Binding an Arginine-Rich Face of an ArnR1-like Domain with a Nanobody

The site posed a problem of mixed chemistry. It presented arginine and lysine side chains among leucines, valines and tyrosines, so a binder had to accommodate flexible positive charges while covering the nonpolar surface between them. The target was an ArnR1-like winged helix-turn-helix domain-containing protein from a Thermoprotei archaeon. All structures and outcomes described here were computed, and none was measured in a laboratory.

Target sequence: MRRGRRSKLEIYASILEAIKRERKCRVTRILLYANLSYDRLIKYLTDLEKAGLIEKEKHNRGVYYRVTAKGDEFLKEYQRIVKFIESFGLRL

Starting nanobody: EVQLVESGGGLVQAGGSLRLSCAASGSLARFFELGWYRQAPGKQRVVVASISSGEPPLYSNSVKGRFTISRDNAKNTVYLQMNSLKPEDTAVYYCWLLDLDLRAYWGQGTQVTVSS

Here is the predicted structure of the unmutated complex.
């Protein structure tokens, strides 16, 4: 059975995973990995930044994101919940 | 405000090629990233390719190896060379620019239709 739309939680996790792949991640690379529209991605990045899960770094030639320690913890707990749910034969 | 004008779209048979152009009305100096998005019927607008100073171009997996993005700074123009076109590439293609405040600026789009 194919899922039509990802939950906000799944989207947050996918964005964190995308950023972690490069330690410092350019917005366009997050777009490619997360498969989101630009406006939607900016909204989610704002949410994650306000929550302290990612940090934005401005340089003279670009804008990059990185995952904070809180963001790493968030992603670890998400992955634990997914595995726990799957152990019952269910999907998140 | 900057204006973007795309050209080069059209109808082409599968396996064919097109080259899209995007002319900017002013200097590109304040933008750190330039690129192309596309919107297929009934789908959201998604990134296809982008370039920025000092980094390799980025491509979506669906076009990697077939499309090439480039720029001509003297003409304030960005290009998308599209080879080995497939019906799945049918979409409106939008040029876009990104500034340091993460504001995106879009062209009006150019239709690309790939017939089987």
């Amino acid at each position: 059975m194919r899922r039509g739309r990802r939950s906000k939680l799944e989207i947050y996790a996918s964005i964190l995973e995308a950023i972690k792949r490069e330690r410092k991640c350019r917005v366009t690379r997050i777009l490619l990995y997360a498969n989101l529209s630009y406006d939607r991605l900016i909204k989610y990045l704002t949410d994650l930044e306000k929550a302290g899960l990612i940090e934005k770094e401005k340089h003279n030639r670009g804008v990059y994101y990185r995952v904070t320690a809180k963001g790493d913890e968030f992603l670890k707990e998400y992955q634990r919940i997914v595995k726990f749910i799957e152990s019952f034969g269910l999907r998140l | 405000e900057v204006q973007l004008v795309e050209s080069g779209g059209g109808l082409v048979q599968a396996g064919g090629s097109l080259r899209l152009s995007c002319a900017a009305s002013g200097s590109l100096a304040r933008f750190f990233e330039l690129g192309w998005y596309r919107q297929a019927p009934g789908k959201q607008r998604v990134v296809v390719a982008s370039i920025s100073s000092g980094e390799p171009p980025l491509y979506s997996n669906s076009v990697k190896g077939r499309f090439t993005i480039s720029r001509d700074n003297a003409k304030n123009t960005v290009y998308l060379q599209m080879n080995s076109l497939k019906p799945e590439d049918t979409a409106v293609y939008y040029c876009w620019l990104l500034d340091l405040d993460l504001r995106a600026y879009w062209g009006q789009g150019t239709q690309v239709t790939v017939s089987s």

Residues were numbered sequentially along each chain. Initially, the binder's CDR1 reached target R26, T28 and R61 to V63, CDR2 lay against R26 and the adjoining helix, and CDR3 met a patch including V27, Y38 and V63. Each step changed the best binder so far, called the template, and was compared with it.

1. S52->Y/L100->N/A104->V was predicted to worsen binding greatly. No reliable complex was obtained. In the template, CDR2 S52 hydrogen-bonded to target R26, while CDR3 L100 and A104 touched target G62 and Y38. The larger side chains at 52 and 104 may have crowded the interface.

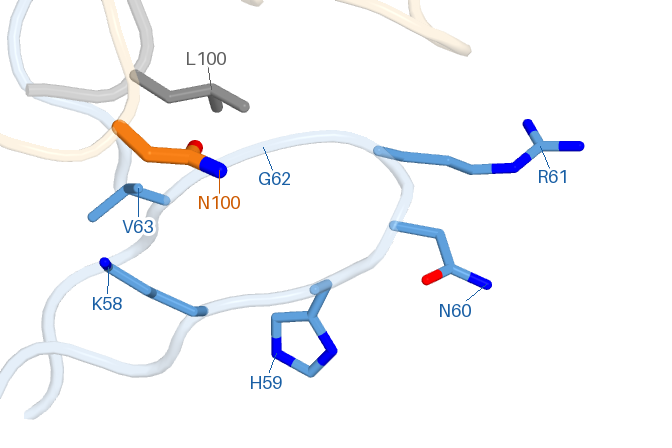
L100->N near target R61, G62 and V63, with the old side chain gray, the new one orange and target residues blue. Each close-up shows one of several predicted models, with close polar atoms joined by dashes; the discussion ignores those that don't recur across predictions.

2. Predicted affinity after S50->V/L58->V/L102->F fell sharply, and the pose became uncertain. CDR2 S50 had only grazed the target, but L58 had covered target R26, T28, R29 and L32, and CDR3 L102 had met target V27, I42 and V63. All three replacements were nonpolar, suggesting that hydrophobicity alone was insufficient.

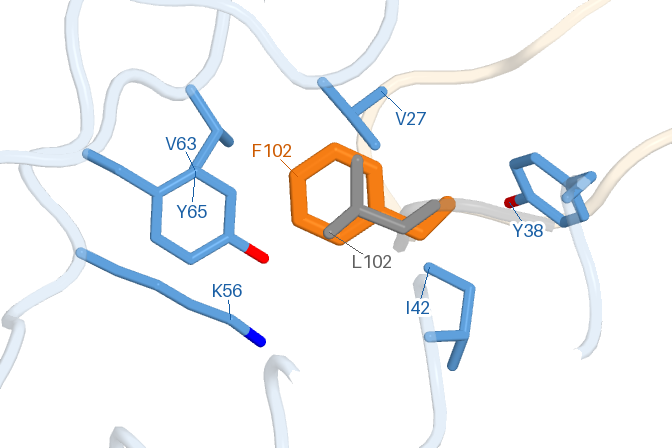
L102->F among target V27, Y38, I42 and V63.

3. The E33->Q/L100->K variant was expected to bind far less tightly and had no dependable pose. CDR1 E33 had formed a salt bridge with target R26 and a hydrogen bond to T28. Removing that acid while adding a lysine near target G62 plausibly suited this basic surface poorly.

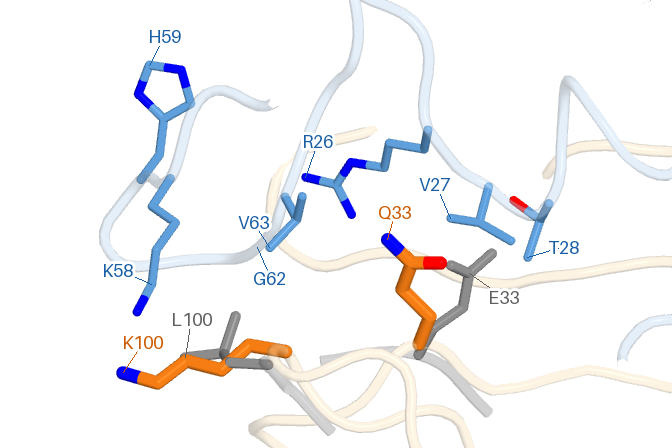
L100->K and E33->Q with target R26, T28 and G62.

4. E55->D/L100->W/A104->G performed better in the prediction and became the template. The pose shifted. Where leucine had touched only target G62, binder W100 met R61, G62 and Y64 and formed a hydrogen bond between its backbone and that of target V63. Binder F32 moved onto target R26 and Y64. CDR2 position 55 lost its salt bridge to R26 and hydrogen bond to Y64, and G104 hardly reached target Y38. The broader contact around the tryptophan may have outweighed these losses, although no change was isolated.

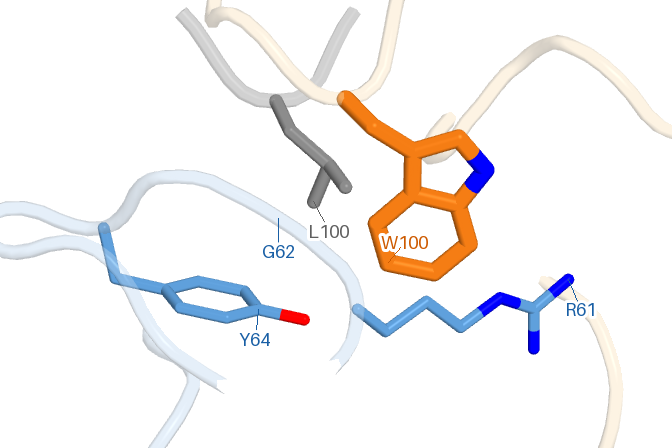
L100->W beside target R61, G62 and Y64, with the old binder laid onto the new pose.

5. For this target, L58->N/L102->M/G104->Q was modelled as a much poorer binder, without a settled pose. Binder L58 had rested against target R26, T28 and R29, and L102 against V63 and Y65. Both leucine contacts were altered while a side chain was added near target Y38, leaving the cause unresolved.

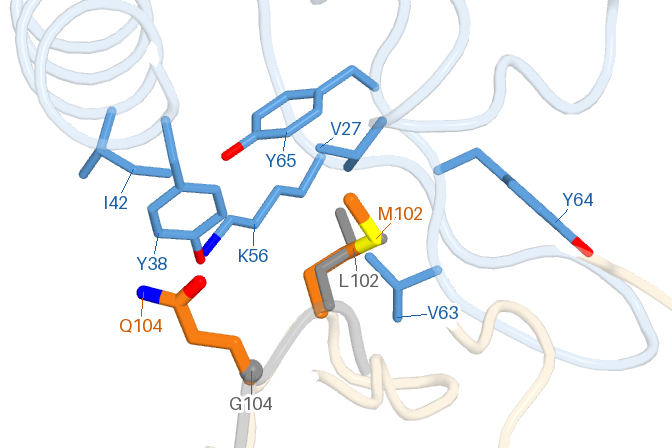
L102->M and G104->Q near target Y38, V63 and Y65, with the variant laid onto the earlier pose.

6. S50->Y/L102->F greatly weakened predicted binding and yielded no credible complex. Binder S50 had been hydrogen-bonding to target R26 and T28 since the shift. A tyrosine could hardly have placed its hydroxyl in the same spot, and phenylalanine may have fitted poorly against target V63 and Y65.

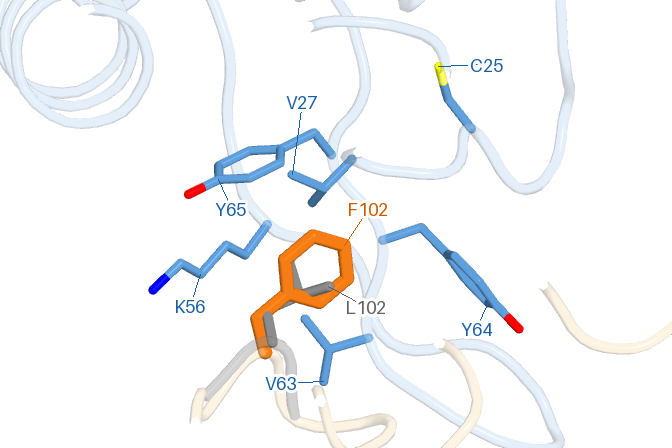
L102->F near target V63 and Y65, with the variant laid onto the earlier pose.

7. Computed affinity following S50->T/L102->F dropped steeply, again with no reliable pose. Threonine retained the hydroxyl that binder S50 offered target R26 and T28, adding only a methyl group. Suspicion therefore fell on F102, shared with steps 2 and 6, but each of those variants also changed position 50.

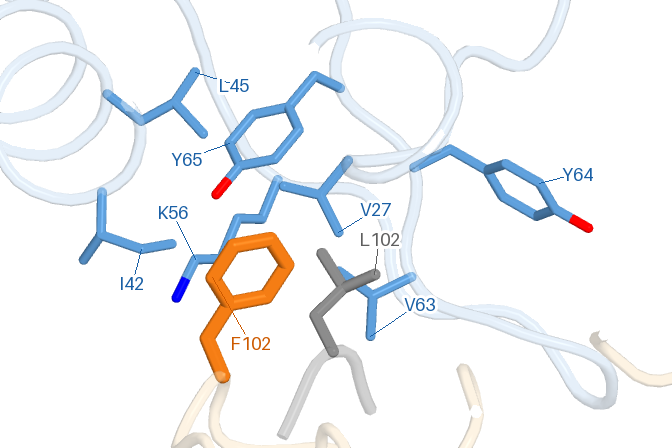
L102->F among target V27, K56, V63 and Y65.

8. The S50->K/S52->G/D55->H variant was predicted to bind much more weakly and could not be placed reliably. All three CDR2 residues had bordered target R26. Introducing a lysine and removing an acid beside that arginine may have caused repulsion, besides sacrificing the S50 hydroxyl.

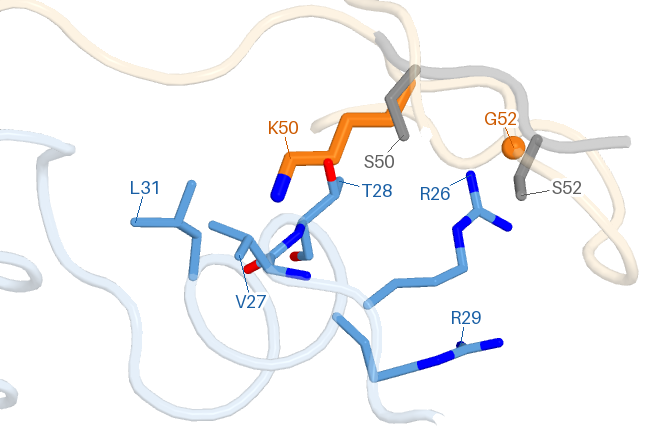
S50->K and S52->G near target R26 and T28, with the variant laid onto the earlier pose.

9. I51->V/L58->F/G104->R performed far worse in the model, leaving the complex undefined. Binder I51 and G104 had made only marginal contact, with target R26 and Y38 respectively. A rigid ring replacing L58 against target R26, T28 and R29, or the added positive charge, could have been responsible.

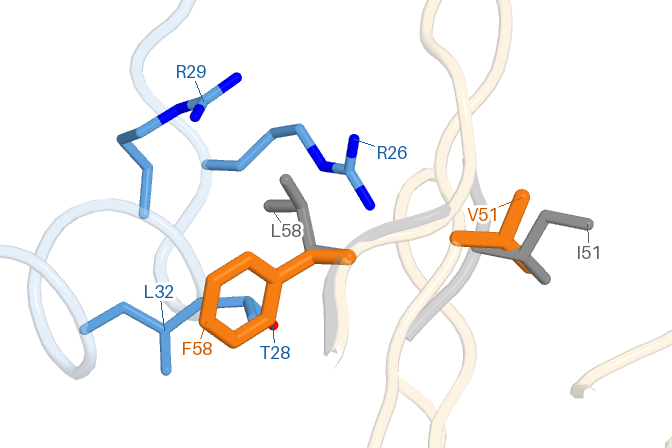
L58->F and I51->V near target R26, T28 and R29, with the variant laid onto the earlier pose.

10. I51->Q/S52->L/L58->F was likewise a far poorer predicted binder, with no trustworthy pose. All three binder positions had adjoined target R26, so enlarging two of them may have left the arginine too little room.

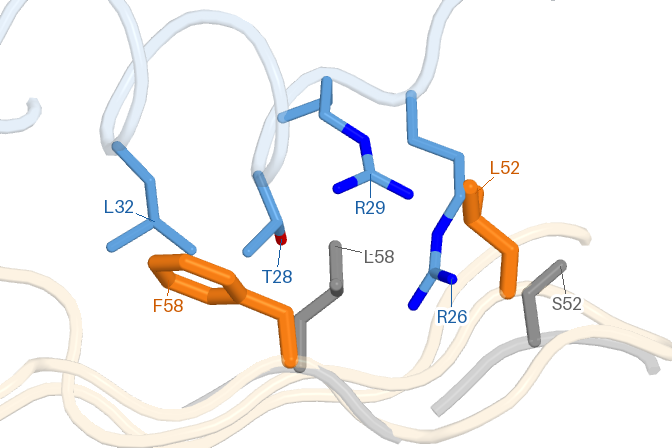
L58->F and S52->L near target R26 and R29, with the variant laid onto the earlier pose.

11. F32->L/P56->V/L102->P substantially worsened modelled binding. Binder L32 kept target Y64 but exchanged R26 for R61 and G62. V56 lost the proline's backbone hydrogen bond to target R26, and P102 gave up target V63 and Y65 while gaining a backbone bond to Y38. The backbone bond between binder W100 and target V63 also vanished, suggesting that CDR3 had been dislodged.

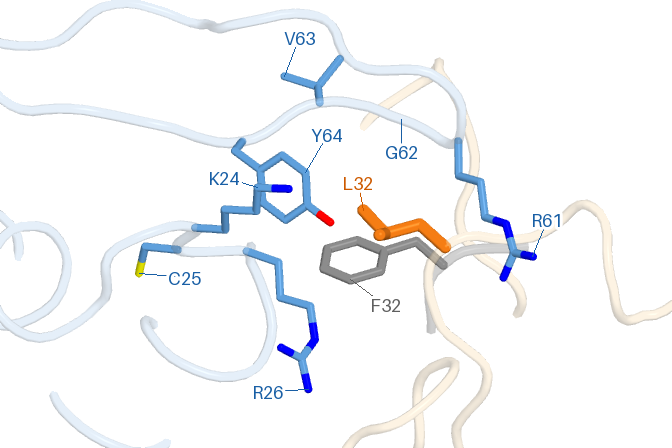
F32->L among target R26, R61, G62 and Y64.

12. Predicted affinity after S50->A/I51->L/S52->D decreased greatly, and no dependable pose remained. Alanine removed the binder hydroxyl beside target R26 and T28. An aspartate at 52 might have complemented R26, but any such benefit did not rescue the combination.

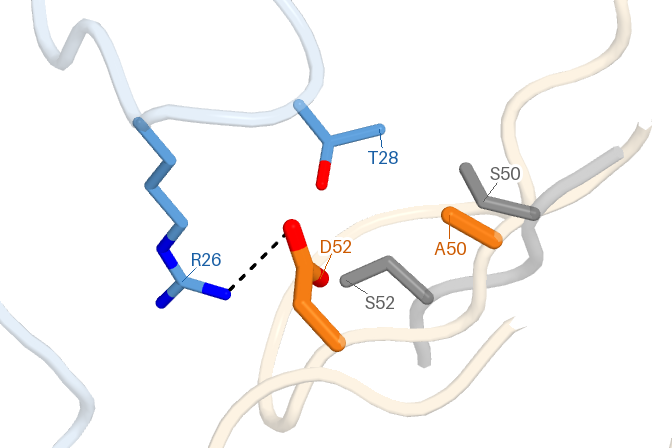
S50->A and S52->D beside target R26 and T28.

13. The P56->R/L58->D/Y59->G variant was expected to bind far less tightly and lacked a reliable pose. Binder P56 had bonded through its backbone to target R26, L58 had covered R26, T28 and R29, and Y59 had brushed target L32. Replacing the proline and introducing glycine may have loosened CDR2, while aspartate offered little nonpolar cover.

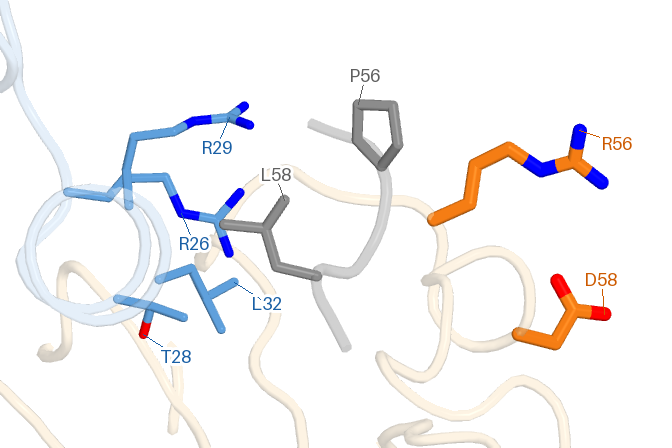
L58->D and P56->R near target R26 and R29, with the variant laid onto the earlier pose.

14. R30->D/F32->W performed better computationally and became the template. Binder W32 retained target R26 and Y64 and extended to K24 and C25. CDR1 position 30 made no persistent contact before or after. The larger ring offered one explanation, and a more negative charge facing a basic target offered another.

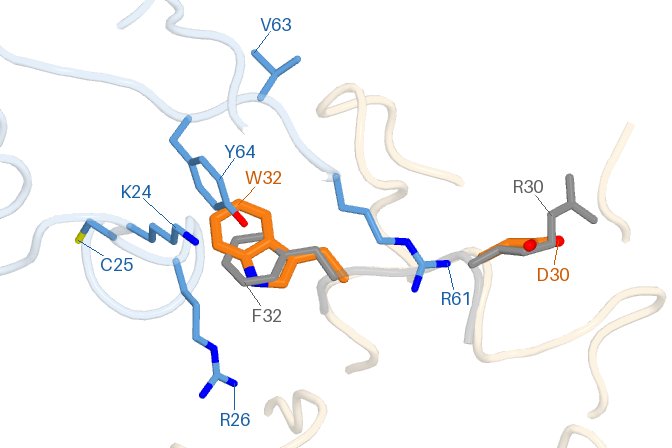
F32->W and R30->D with target K24, C25, R26 and Y64.

15. A29->F/W32->E/W100->F was a poorer binder in the prediction. Binder F29 lost alanine's backbone hydrogen bond to target R61. E32 gained a salt bridge to target K24 and a hydrogen bond to Y64 but left C25 and R26, while F100 preserved the tryptophan's contacts. Binder D55 also paired with target R26, so new salt bridges evidently did not guarantee improvement.

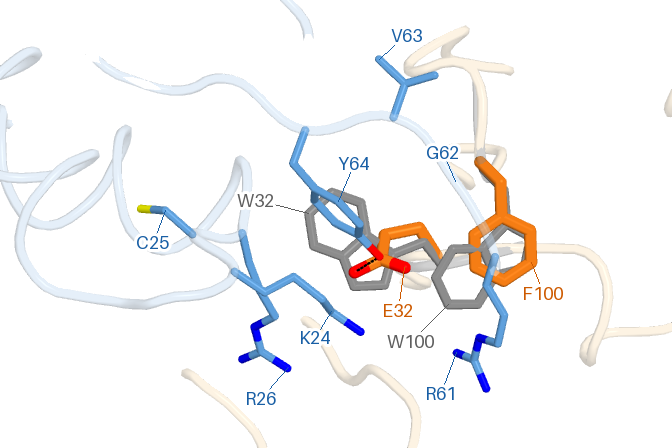
W32->E and W100->F with target K24, R61, G62 and Y64.

16. W32->Q/S53->E/D55->Y improved predicted binding and was carried forward. Binder Q32 covered less of the target but stayed against Y64 and hydrogen-bonded to the V63 backbone. Y55 lay against target R26, which aspartate had scarcely reached, and E53 made no lasting contact. Binder L58 regained target L32, whereas E33 and S50 lost their polar bonds to R26. Aromatic cover of the arginine may have compensated, with E53 contributing favorable charge at a distance.

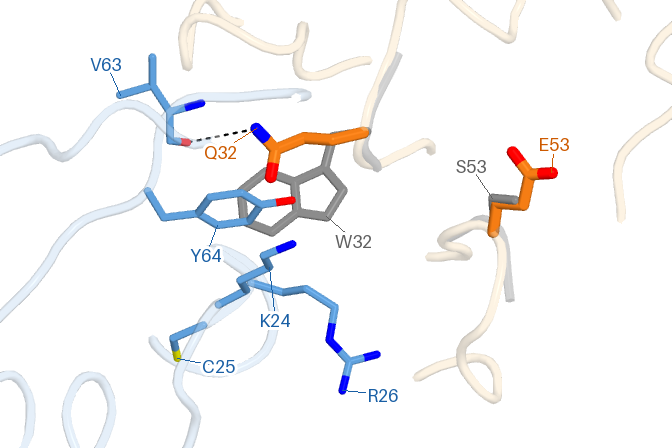
W32->Q and S53->E with target R26, V63 and Y64.

17. Computed affinity following L58->E/D101->E was roughly maintained, and the template was kept. Binder E58 formed salt bridges with target R26 and R29 and still touched T28, but lost target L32. CDR3 E101, previously marginal, formed a salt bridge with target K58, while binder Q32 lost its bond to target V63. The ionic gains perhaps only balanced these losses and the cost of desolvating charges.

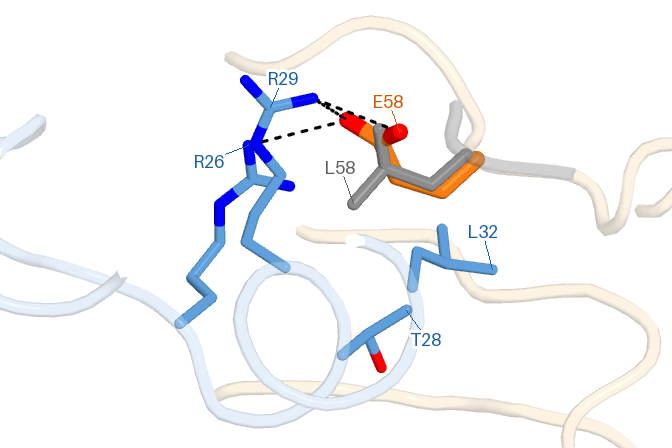
L58->E among target R26, T28, R29 and L32.

18. The W96->I/D101->N/L102->V variant was predicted to bind less tightly. In CDR3, I96 kept target Y38 but lost V27, V102 kept target V63 but lost K56 and Y65, and N101 remained marginal. Framework W106 also left target Y38. Reduced nonpolar coverage probably outweighed a new salt bridge between binder R45 and target D39.

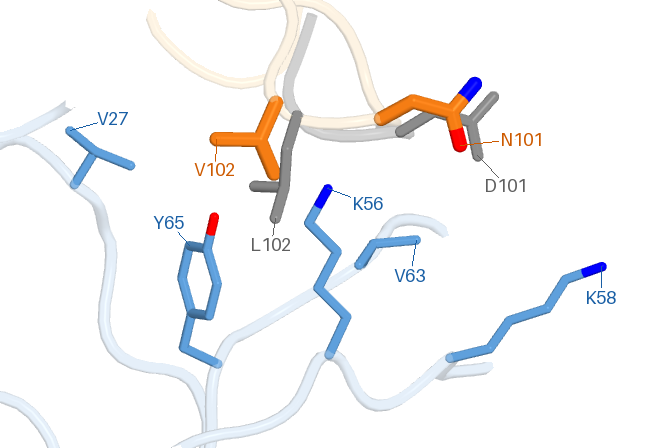
L102->V and D101->N near target K56, K58, V63 and Y65.

The best design was that of step 16, carrying R30->D/F32->Q/S53->E/E55->Y/L100->W/A104->G relative to the start. It was predicted to bind far better than the starting nanobody, with a confidently modelled interface.

Final sequence: EVQLVESGGGLVQAGGSLRLSCAASGSLADFQELGWYRQAPGKQRVVVASISEGYPPLYSNSVKGRFTISRDNAKNTVYLQMNSLKPEDTAVYYCWLLDWDLRGYWGQGTQVTVSS

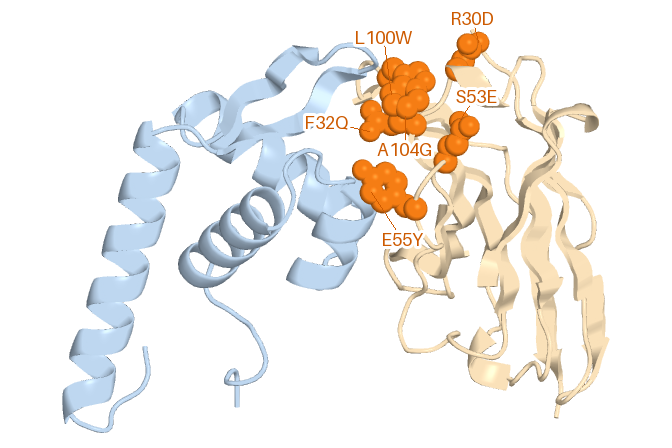
The final complex, with the target pale blue, the binder pale orange and side chains differing from the start as orange spheres.

Because changes always came in groups, the preferences at individual positions remained inferences. Around target R26, T28 and R29, the predictions favored binder E33, a small hydroxyl-bearing S50, aromatic Y55, and either leucine or glutamate at 58. Along target R61 to Y65, they favored W100, whose backbone paired with V63, and leucine at 102. Tryptophan and glutamine at 32 both featured in improvements while touching target Y64. Binder W96, L98 and W106 covered target V27 and Y38, and framework Y37 and V47 covered the helix bearing target L31 and L32.

The predictions disfavored combinations that added positive charge, replaced S50 or L102, or introduced bulk at 52 or a ring at 58. Overall, they favored close nonpolar coverage and backbone hydrogen bonds, with added salt bridges alone giving no clear advantage.